The site on this target, an ASCH domain-containing protein from Eubacteriales, poses a mixed chemical problem. Strand residues G37, D38, K39, Y54, V55, V56 and D57 lie beside loop residues M1, K35, P36, L109 and S110. Greasy and aromatic surface is therefore interleaved with both positive and negative charge, and a binder must cover the first while matching the second. Everything reported here, structures and binding effects alike, is a computed prediction; nothing was measured.

Target sequence: MLHEMRLKPDPFEGIEAGKKKIEFRLWDEKRRLIKPGDKILFTNTDTGQNILTYVVDIHKADSFVQLKEVLVKKNLIEENDFEPSTMLKYYSSEEEKEYGVVGVEIALLSD

The binder is a minibinder of 85 residues, and its helices 2 and 3 face the target.

Starting binder sequence: QPLTREERREFERAERQVEALGREYERALRRNDEAAAEDTERRLRLAFVDNHRRLSKLSEEARERYVEAFLRIVDRLEALRRALQ

Predicted starting complex, target first:
Amino acid sequence: MLHEMRLKPDPFEGIEAGKKKIEFRLWDEKRRLIKPGDKILFTNTDTGQNILTYVVDIHKADSFVQLKEVLVKKNLIEENDFEPSTMLKYYSSEEEKEYGVVGVEIALLSD
Amino acid sequence: QPLTREERREFERAERQVEALGREYERALRRNDEAAAEDTERRLRLAFVDNHRRLSKLSEEARERYVEAFLRIVDRLEALRRALQ
């Protein structure tokens, strides 16, 4: 299945460079449709440029703090790659508790 | 780029597993067995995660070939599902 998602330039460029391997979201209705082996087309919100990825794995947790701990332990991110408190810009604490959270593990689909 | 003998052996094992699950899914779709189709798809996705991780440890080429093979199978199964609706 193909999913479409939007990213600001910095995270988009991180994917393009092969440095960003995890996308962080609420485990909401739309994200629950994403399965390992699906495709995600990311669009840069500023440039409109696209990049095609595939889903390597889905990592669920009750909170972004717990998700970070799990991903660091698995060596999928480093401590300074993600600060959970930054997600409060996008999601309330109530939403985080209601839906839970997800790290969508991605890789570039080879050209 | 050719695979090493070990890489080819592991790739072929992963490919056979995905092909077998694909045939199981196809049979469930053709007999309109929604529960079996859902269970088989779940197992197919779990197999992808496991095989992707295992082949990635061997080489980028083995991983890339596996992803291509998996996507071909999934694309065929999705087309079949649409055709049977």

In the starting model, helix 2 placed F48 against P36, G37, Y54 and V56 of the target, with V49 on P36 and D57. Around them, R45 paired with D38, R53 paired with D57, and H52 hydrogen-bonded to Y54. Helix 3 added V67 on Y54, F70 on G37, and L71 on K39 and L109. Each variant below was compared with the parent, the best design up to that point.

The first variant carried E68N, on helix 3. It outperformed the starting design in silico and became the parent. E68 had no steady target contact, while N68 only grazed the target's L109. Removing a charge beside a greasy residue may have helped, but so slight a contact explains little.

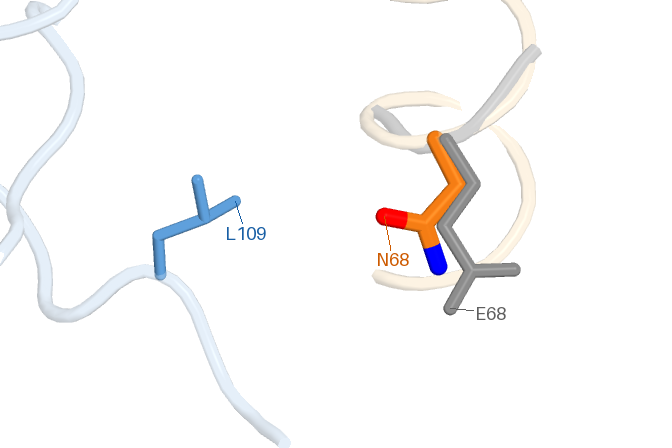
E68N on the binder, with the old side chain in gray, the new one in orange and target residue L109 in blue. Dashes in these pictures mark polar contacts in a single prediction; the description keeps to bonds found in a majority of the models.

Next came L71Y, also on helix 3. It ranked about level with the parent, which was kept. L71 had packed on L109; Y71 also reached G37, K39 and Y54 and hydrogen-bonded to the backbone of G37. Elsewhere, R45 and F48 lost their packing on P36, and D75 lost its salt bridge with K39. The gains and losses plausibly offset each other.

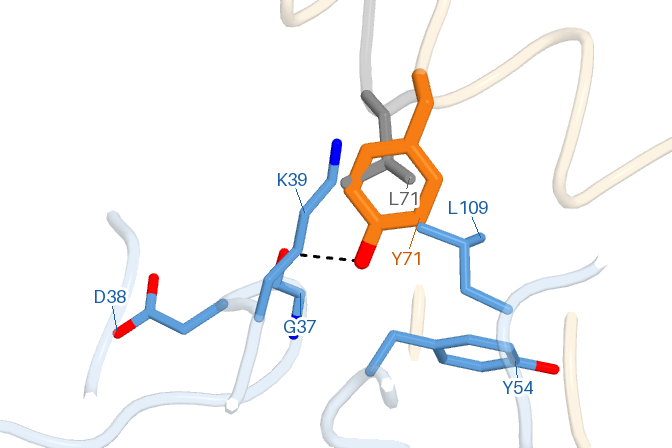
L71Y on the binder, with target residues G37, D38, K39, Y54 and L109.

E41V changed a helix 2 residue near the target's K35. The variant ranked far worse, and the parent stayed. E41 had made only light contact with K35, and V41 made none that lasted. Valine cannot offer the negative charge that suits a lysine, a likely part of the cause. Contacts from F70, L71 and D75 to G37, L109 and K39 also disappeared.

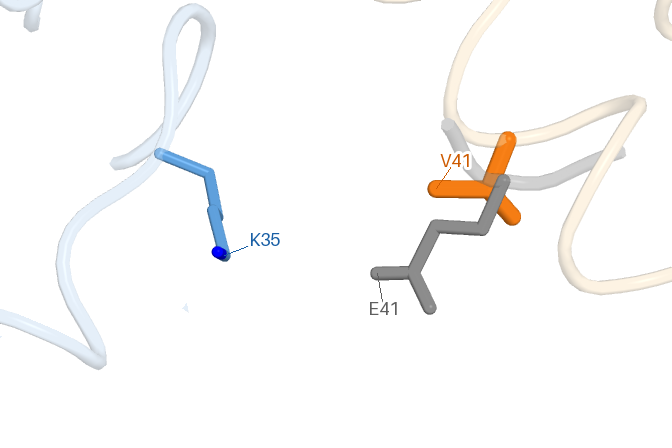
E41V on the binder, with target residue K35.

A triple variant combined A36S and F48Y on helix 2 with V67Q on helix 3. It greatly underperformed the parent in silico and was dropped. A36 had no steady contact, but F48 and V67 both packed on Y54, and F48 also covered P36, G37 and V56. Both edits there put polar groups into greasy contacts, a plausible cause. The model gave no reliable placement for the variant, so the three effects cannot be separated.

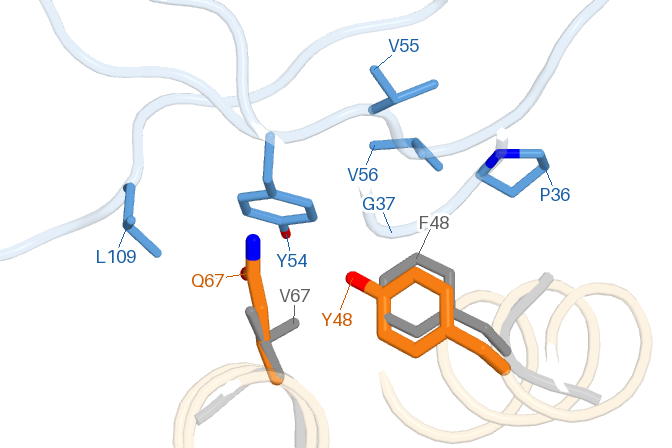
F48Y and V67Q on the binder, laid onto the earlier pose, with target residues P36, G37, Y54, V55, V56 and L109.

E41K was then paired with D75E, on helix 3. The modelled interaction became much weaker, so the parent was retained. E41 lay near K35, and D75 formed a salt bridge with K39. A lysine at 41 would set like charges against each other, whereas D75E kept its charge and only lengthened the side chain. The charge reversal is the likelier culprit, though the pair was not split and its pose was unreliable.

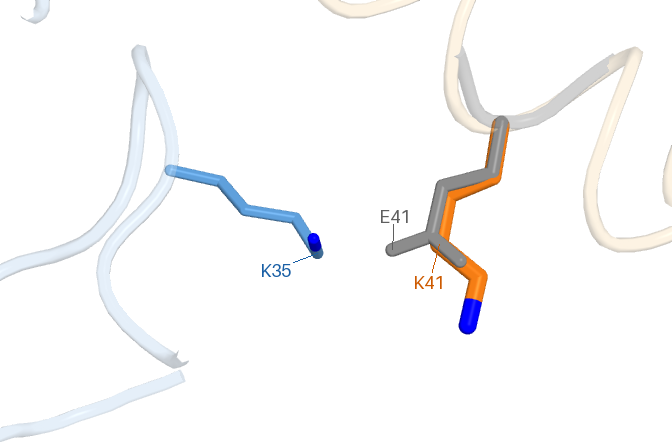
E41K on the binder, laid onto the earlier pose, with target residue K35.

F70L, on helix 3, replaced an aromatic ring with a smaller greasy side chain. It was predicted to weaken binding severely, and the parent stood. F70 had packed on G37, a residue with no side chain of its own. Leucine is still hydrophobic, so the missing ring may be what mattered, but no trustworthy pose was available to show how.

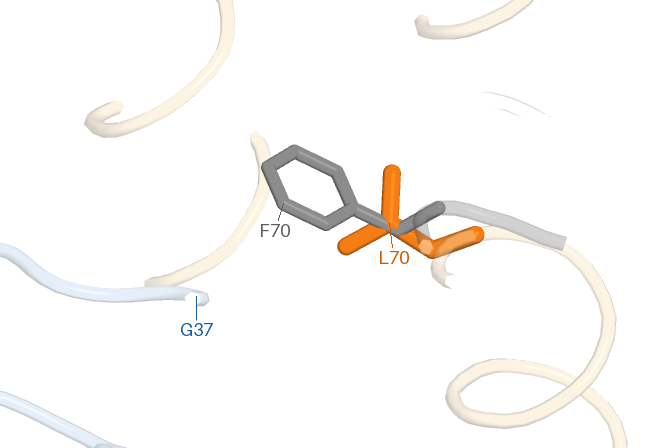
F70L on the binder, with target residue G37.

The following variant joined R45E on helix 2 to V67L on helix 3. It ranked far below the parent and was not carried forward. R45 had bridged to D38 and hydrogen-bonded to the backbone of P36. E45 lost both, gaining a salt bridge with K35 instead. L67 kept the packing on Y54 and added L109, so the charge reversal near D38 looks the more likely fault, although the edits were never tested apart.

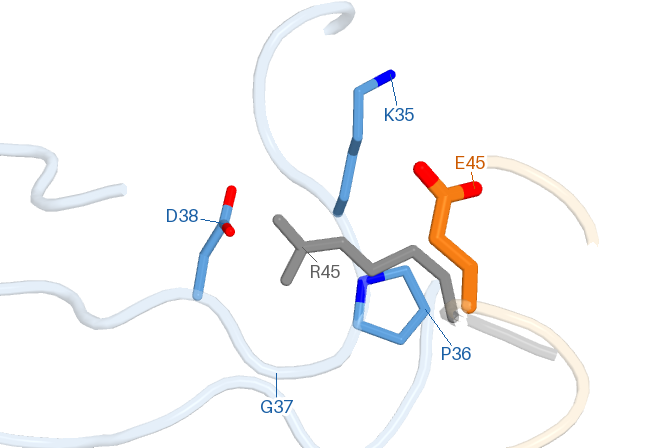
R45E on the binder, with target residues K35, P36, G37 and D38.

R63E reversed a charge on helix 3. Predicted binding fell sharply, leaving the parent in place. R63 had hydrogen-bonded to the target's Y54. The variant had no dependable pose, so what glutamate did there is unknown; loss of that hydrogen bond is one possible reason.

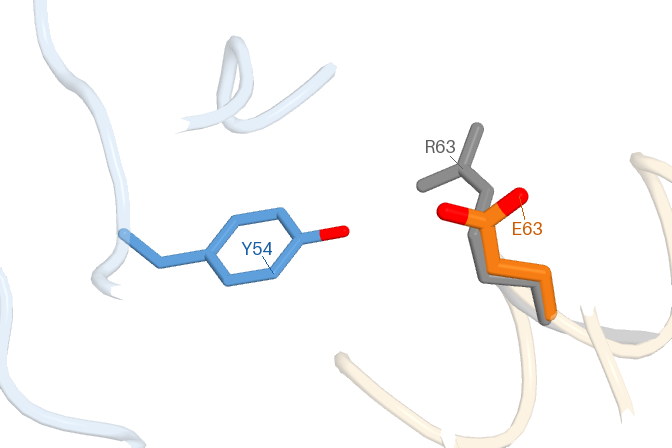
R63E on the binder, laid onto the earlier pose, with target residue Y54.

One turn away, E64H altered a helix 3 residue at the edge of the site. This variant, too, ranked far worse than the parent and was set aside. E64 had made only slight contact with S110. Histidine removes the acid's negative charge, but so small a contact does not account for so large a drop, and the new pose was unreliable.

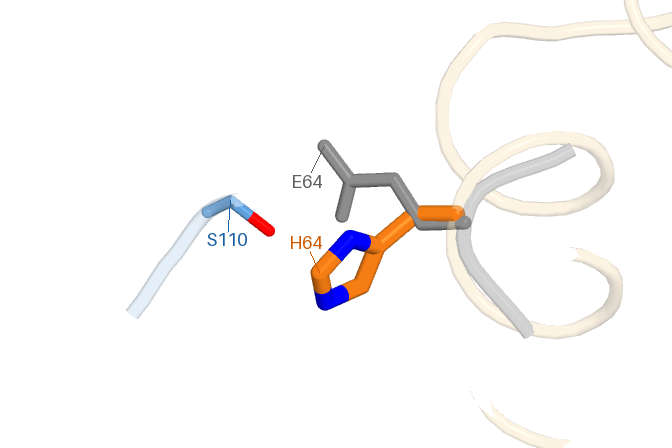
E64H on the binder, laid onto the earlier pose, with target residue S110.

P2R, in the loop before helix 1, was combined with R76P on helix 3. The variant far outperformed the parent in silico and replaced it. Neither position had a steady target contact before or after. The contacts therefore do not explain the gain, which is all the more notable because proline usually disfavors helices. Neither edit can be credited alone.

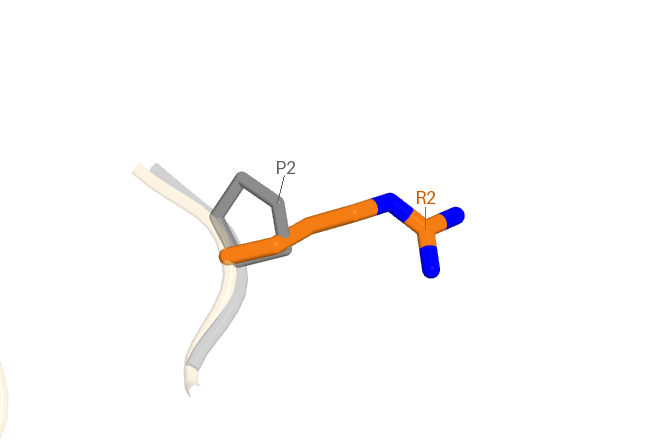
P2R on the binder, with no target residue close enough to be drawn.

H52N on helix 2 was joined to D75H on helix 3. Predicted binding was much weaker, and the parent was kept. H52 had packed on Y54 and V56 and hydrogen-bonded to Y54; N52 hydrogen-bonded only to the backbone of V56. H75 gave up the salt bridge with K39 for contacts with L109. Lost ring packing and lost charge pairing may both have contributed, but the whole pose also shifted.

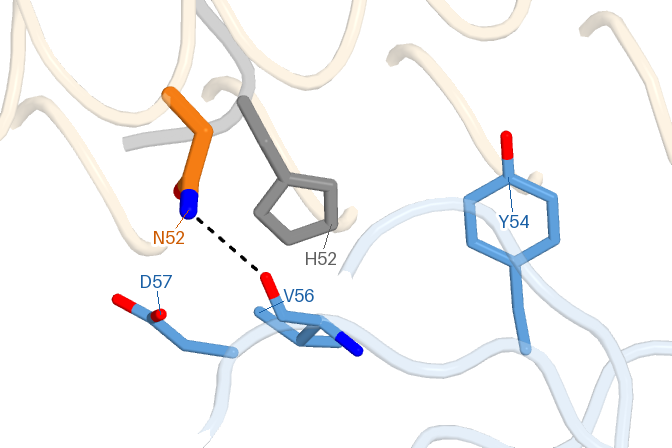
H52N on the binder, with target residues Y54, V56 and D57.

E41I and E78R, on helices 2 and 3, came next. Together they ranked far worse, so the parent remained. In this parent, E41 packed on K35 and formed a salt bridge with it, which isoleucine cannot do. E78 hydrogen-bonded to the backbone of M1 but sat close to D38, a like charge. Arginine might have eased that clash, yet any benefit did not rescue the pair, whose pose was not dependable.

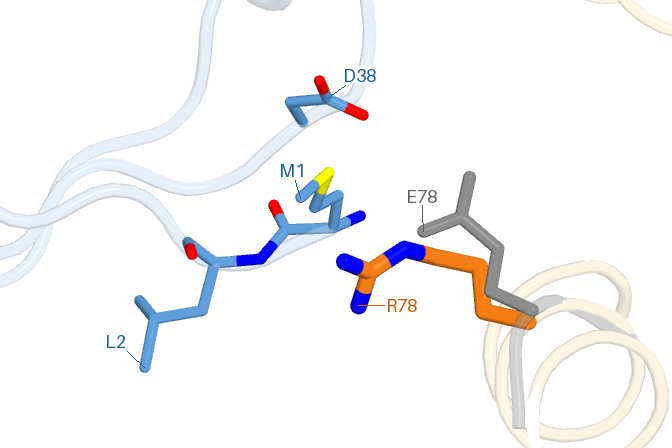
E78R on the binder, laid onto the earlier pose, with target residues M1, L2 and D38.

R63F returned to helix 3 with an aromatic side chain. It was predicted to bind far more weakly than the parent, which was retained. R63 had hydrogen-bonded to Y54, whereas F63 made only slight contact with it. Phenylalanine has no polar group to replace that bond, and its ring did not find firm packing in exchange.

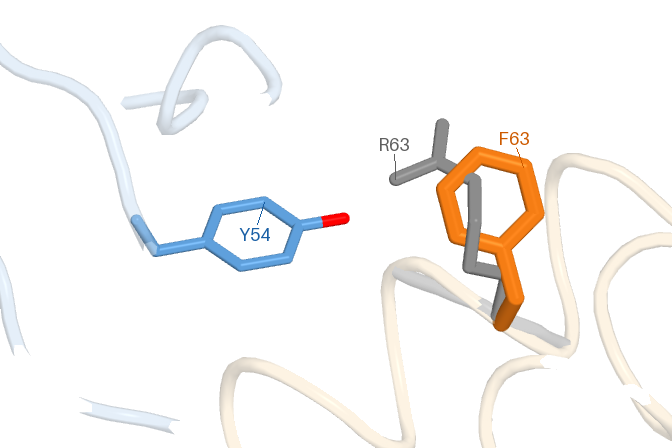
R63F on the binder, with target residue Y54.

L71I exchanged one greasy side chain for another of equal size on helix 3. The variant and the parent ranked about the same, so the parent was unchanged. L71 had packed on L109; I71 did so too and also reached K39. Similar size and polarity fit the similar result.

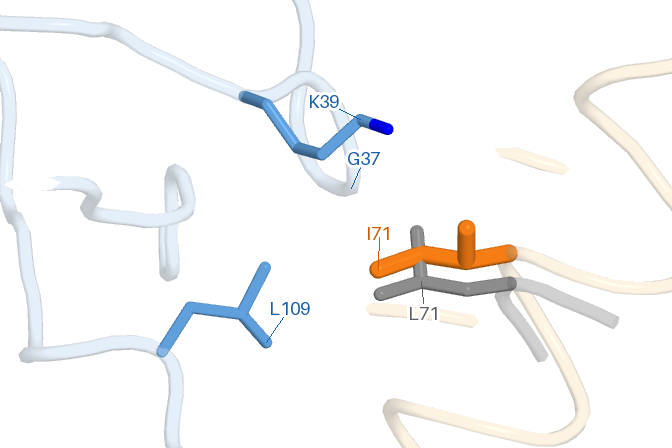
L71I on the binder, with target residues G37, K39 and L109.

L71I then reappeared alongside D50A on helix 2 and E64D on helix 3. This combination ranked better and became the parent. A50, like D50, had no steady contact, D64 kept the light touch on S110, and I71 again packed on K39 and L109. R63 lost its hydrogen bond to Y54, yet the variant still improved. L71I alone had changed little, so the gain came from another edit or from the combination; the contacts do not say which.

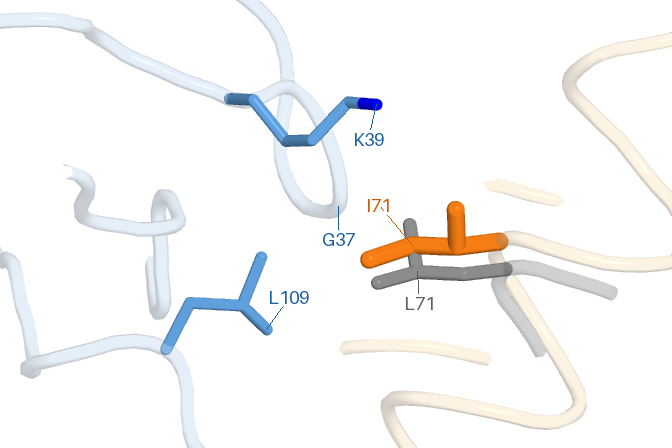
L71I on the binder, shown within the triple variant, with target residues G37, K39 and L109.

F70S put a small polar residue at the helix 3 position facing G37. It underperformed the parent in silico and was not kept. F70 had packed on G37, but S70 held no steady contact, and F48 lost its packing on V56. Serine has neither the ring nor the bulk to fill the same space.

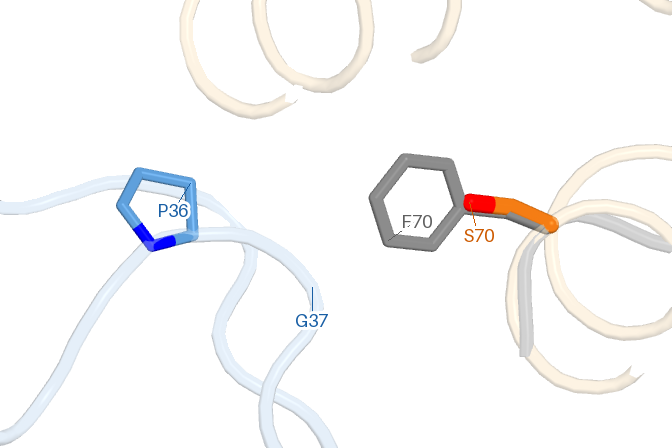
F70S on the binder, with target residues P36 and G37.

E6R reversed a charge on helix 1, away from the target. The variant ranked better and was carried forward as the parent. Neither E6 nor R6 had a steady target contact, so the interface offers no explanation.

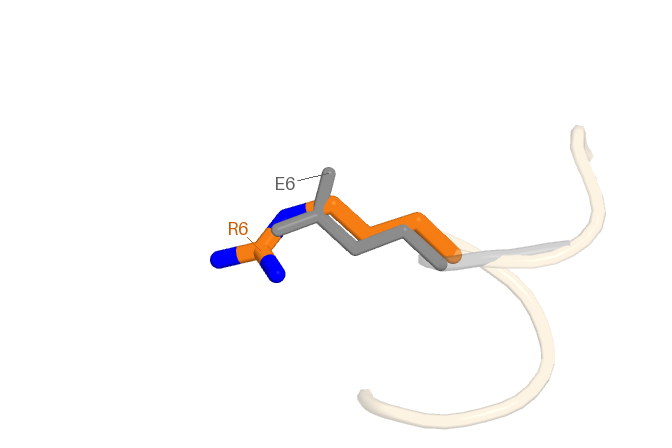
E6R on the binder, with no target residue close enough to be drawn.

H52M tested helix 2 again. The modelled interaction was weaker, and the parent stayed. M52 preserved the packing on Y54 and V56 but lost the hydrogen bond to Y54, which methionine is poorly suited to replace. A new salt bridge between R53 and the target's E105 did not make up the difference.

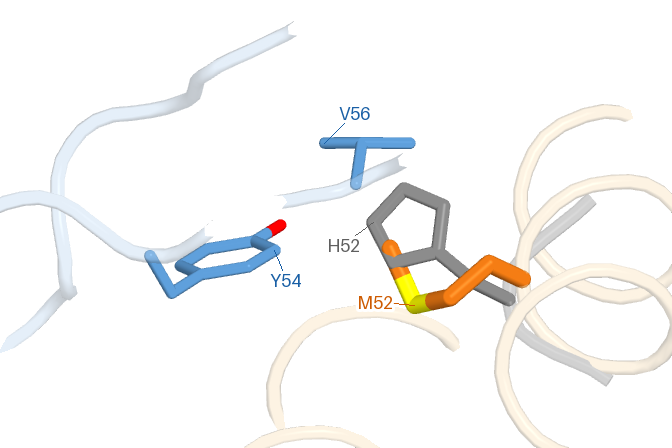
H52M on the binder, with target residues Y54 and V56.

Finally, F70L was tried again in the newer parent. It ranked far worse, and the parent held. L70 only skimmed G37, where F70 had packed, and I71 lost its packing on K39. Loss of the aromatic ring fits this result and both earlier edits at 70, though not why leucine ranked lower than serine.

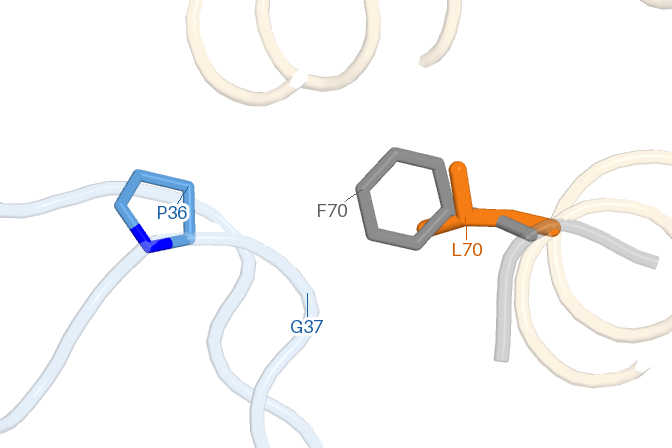
F70L on the binder, with target residues P36 and G37.

The best design was therefore the E6R variant, which also carried P2R, D50A, E64D, E68N, L71I and R76P. It was predicted to bind far better than the starting design.

Final binder sequence: QRLTRRERREFERAERQVEALGREYERALRRNDEAAAEDTERRLRLAFVANHRRLSKLSEEARDRYVNAFIRIVDPLEALRRALQ

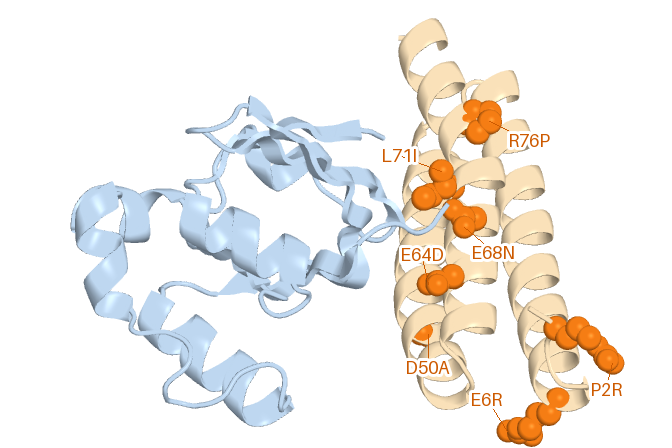
The whole final complex, with the target in pale blue, the binder in pale orange and the side chains that differ from the start as orange spheres.

For this target, the predictions favor an aromatic ring at 70 against G37; leucine and serine both ranked lower. They favor histidine at 52, which combines packing on Y54 and V56 with a hydrogen bond to Y54. An acid at 41 suits K35: valine failed alone, and lysine and isoleucine failed in pairs. Position 71 is more forgiving, accepting leucine, isoleucine or tyrosine near K39 and L109.

Other lessons are less certain. R45 beside D38, D75 beside K39, and the greasy pair F48 and V67 around Y54 all look worth keeping, but they were changed only in combinations. At 64, histidine ranked far worse, while aspartate was tolerated within a better combination. Arginine at 63 outranked glutamate and phenylalanine, yet its hydrogen bond to Y54 was not essential to a better ranking. The edits to avoid are those that place like charges near K35 or D38, or trade the ring at 70 for something smaller. Finally, some predicted gains came from positions 2, 76 and 6, which do not touch the target, so the contacts are not the whole story.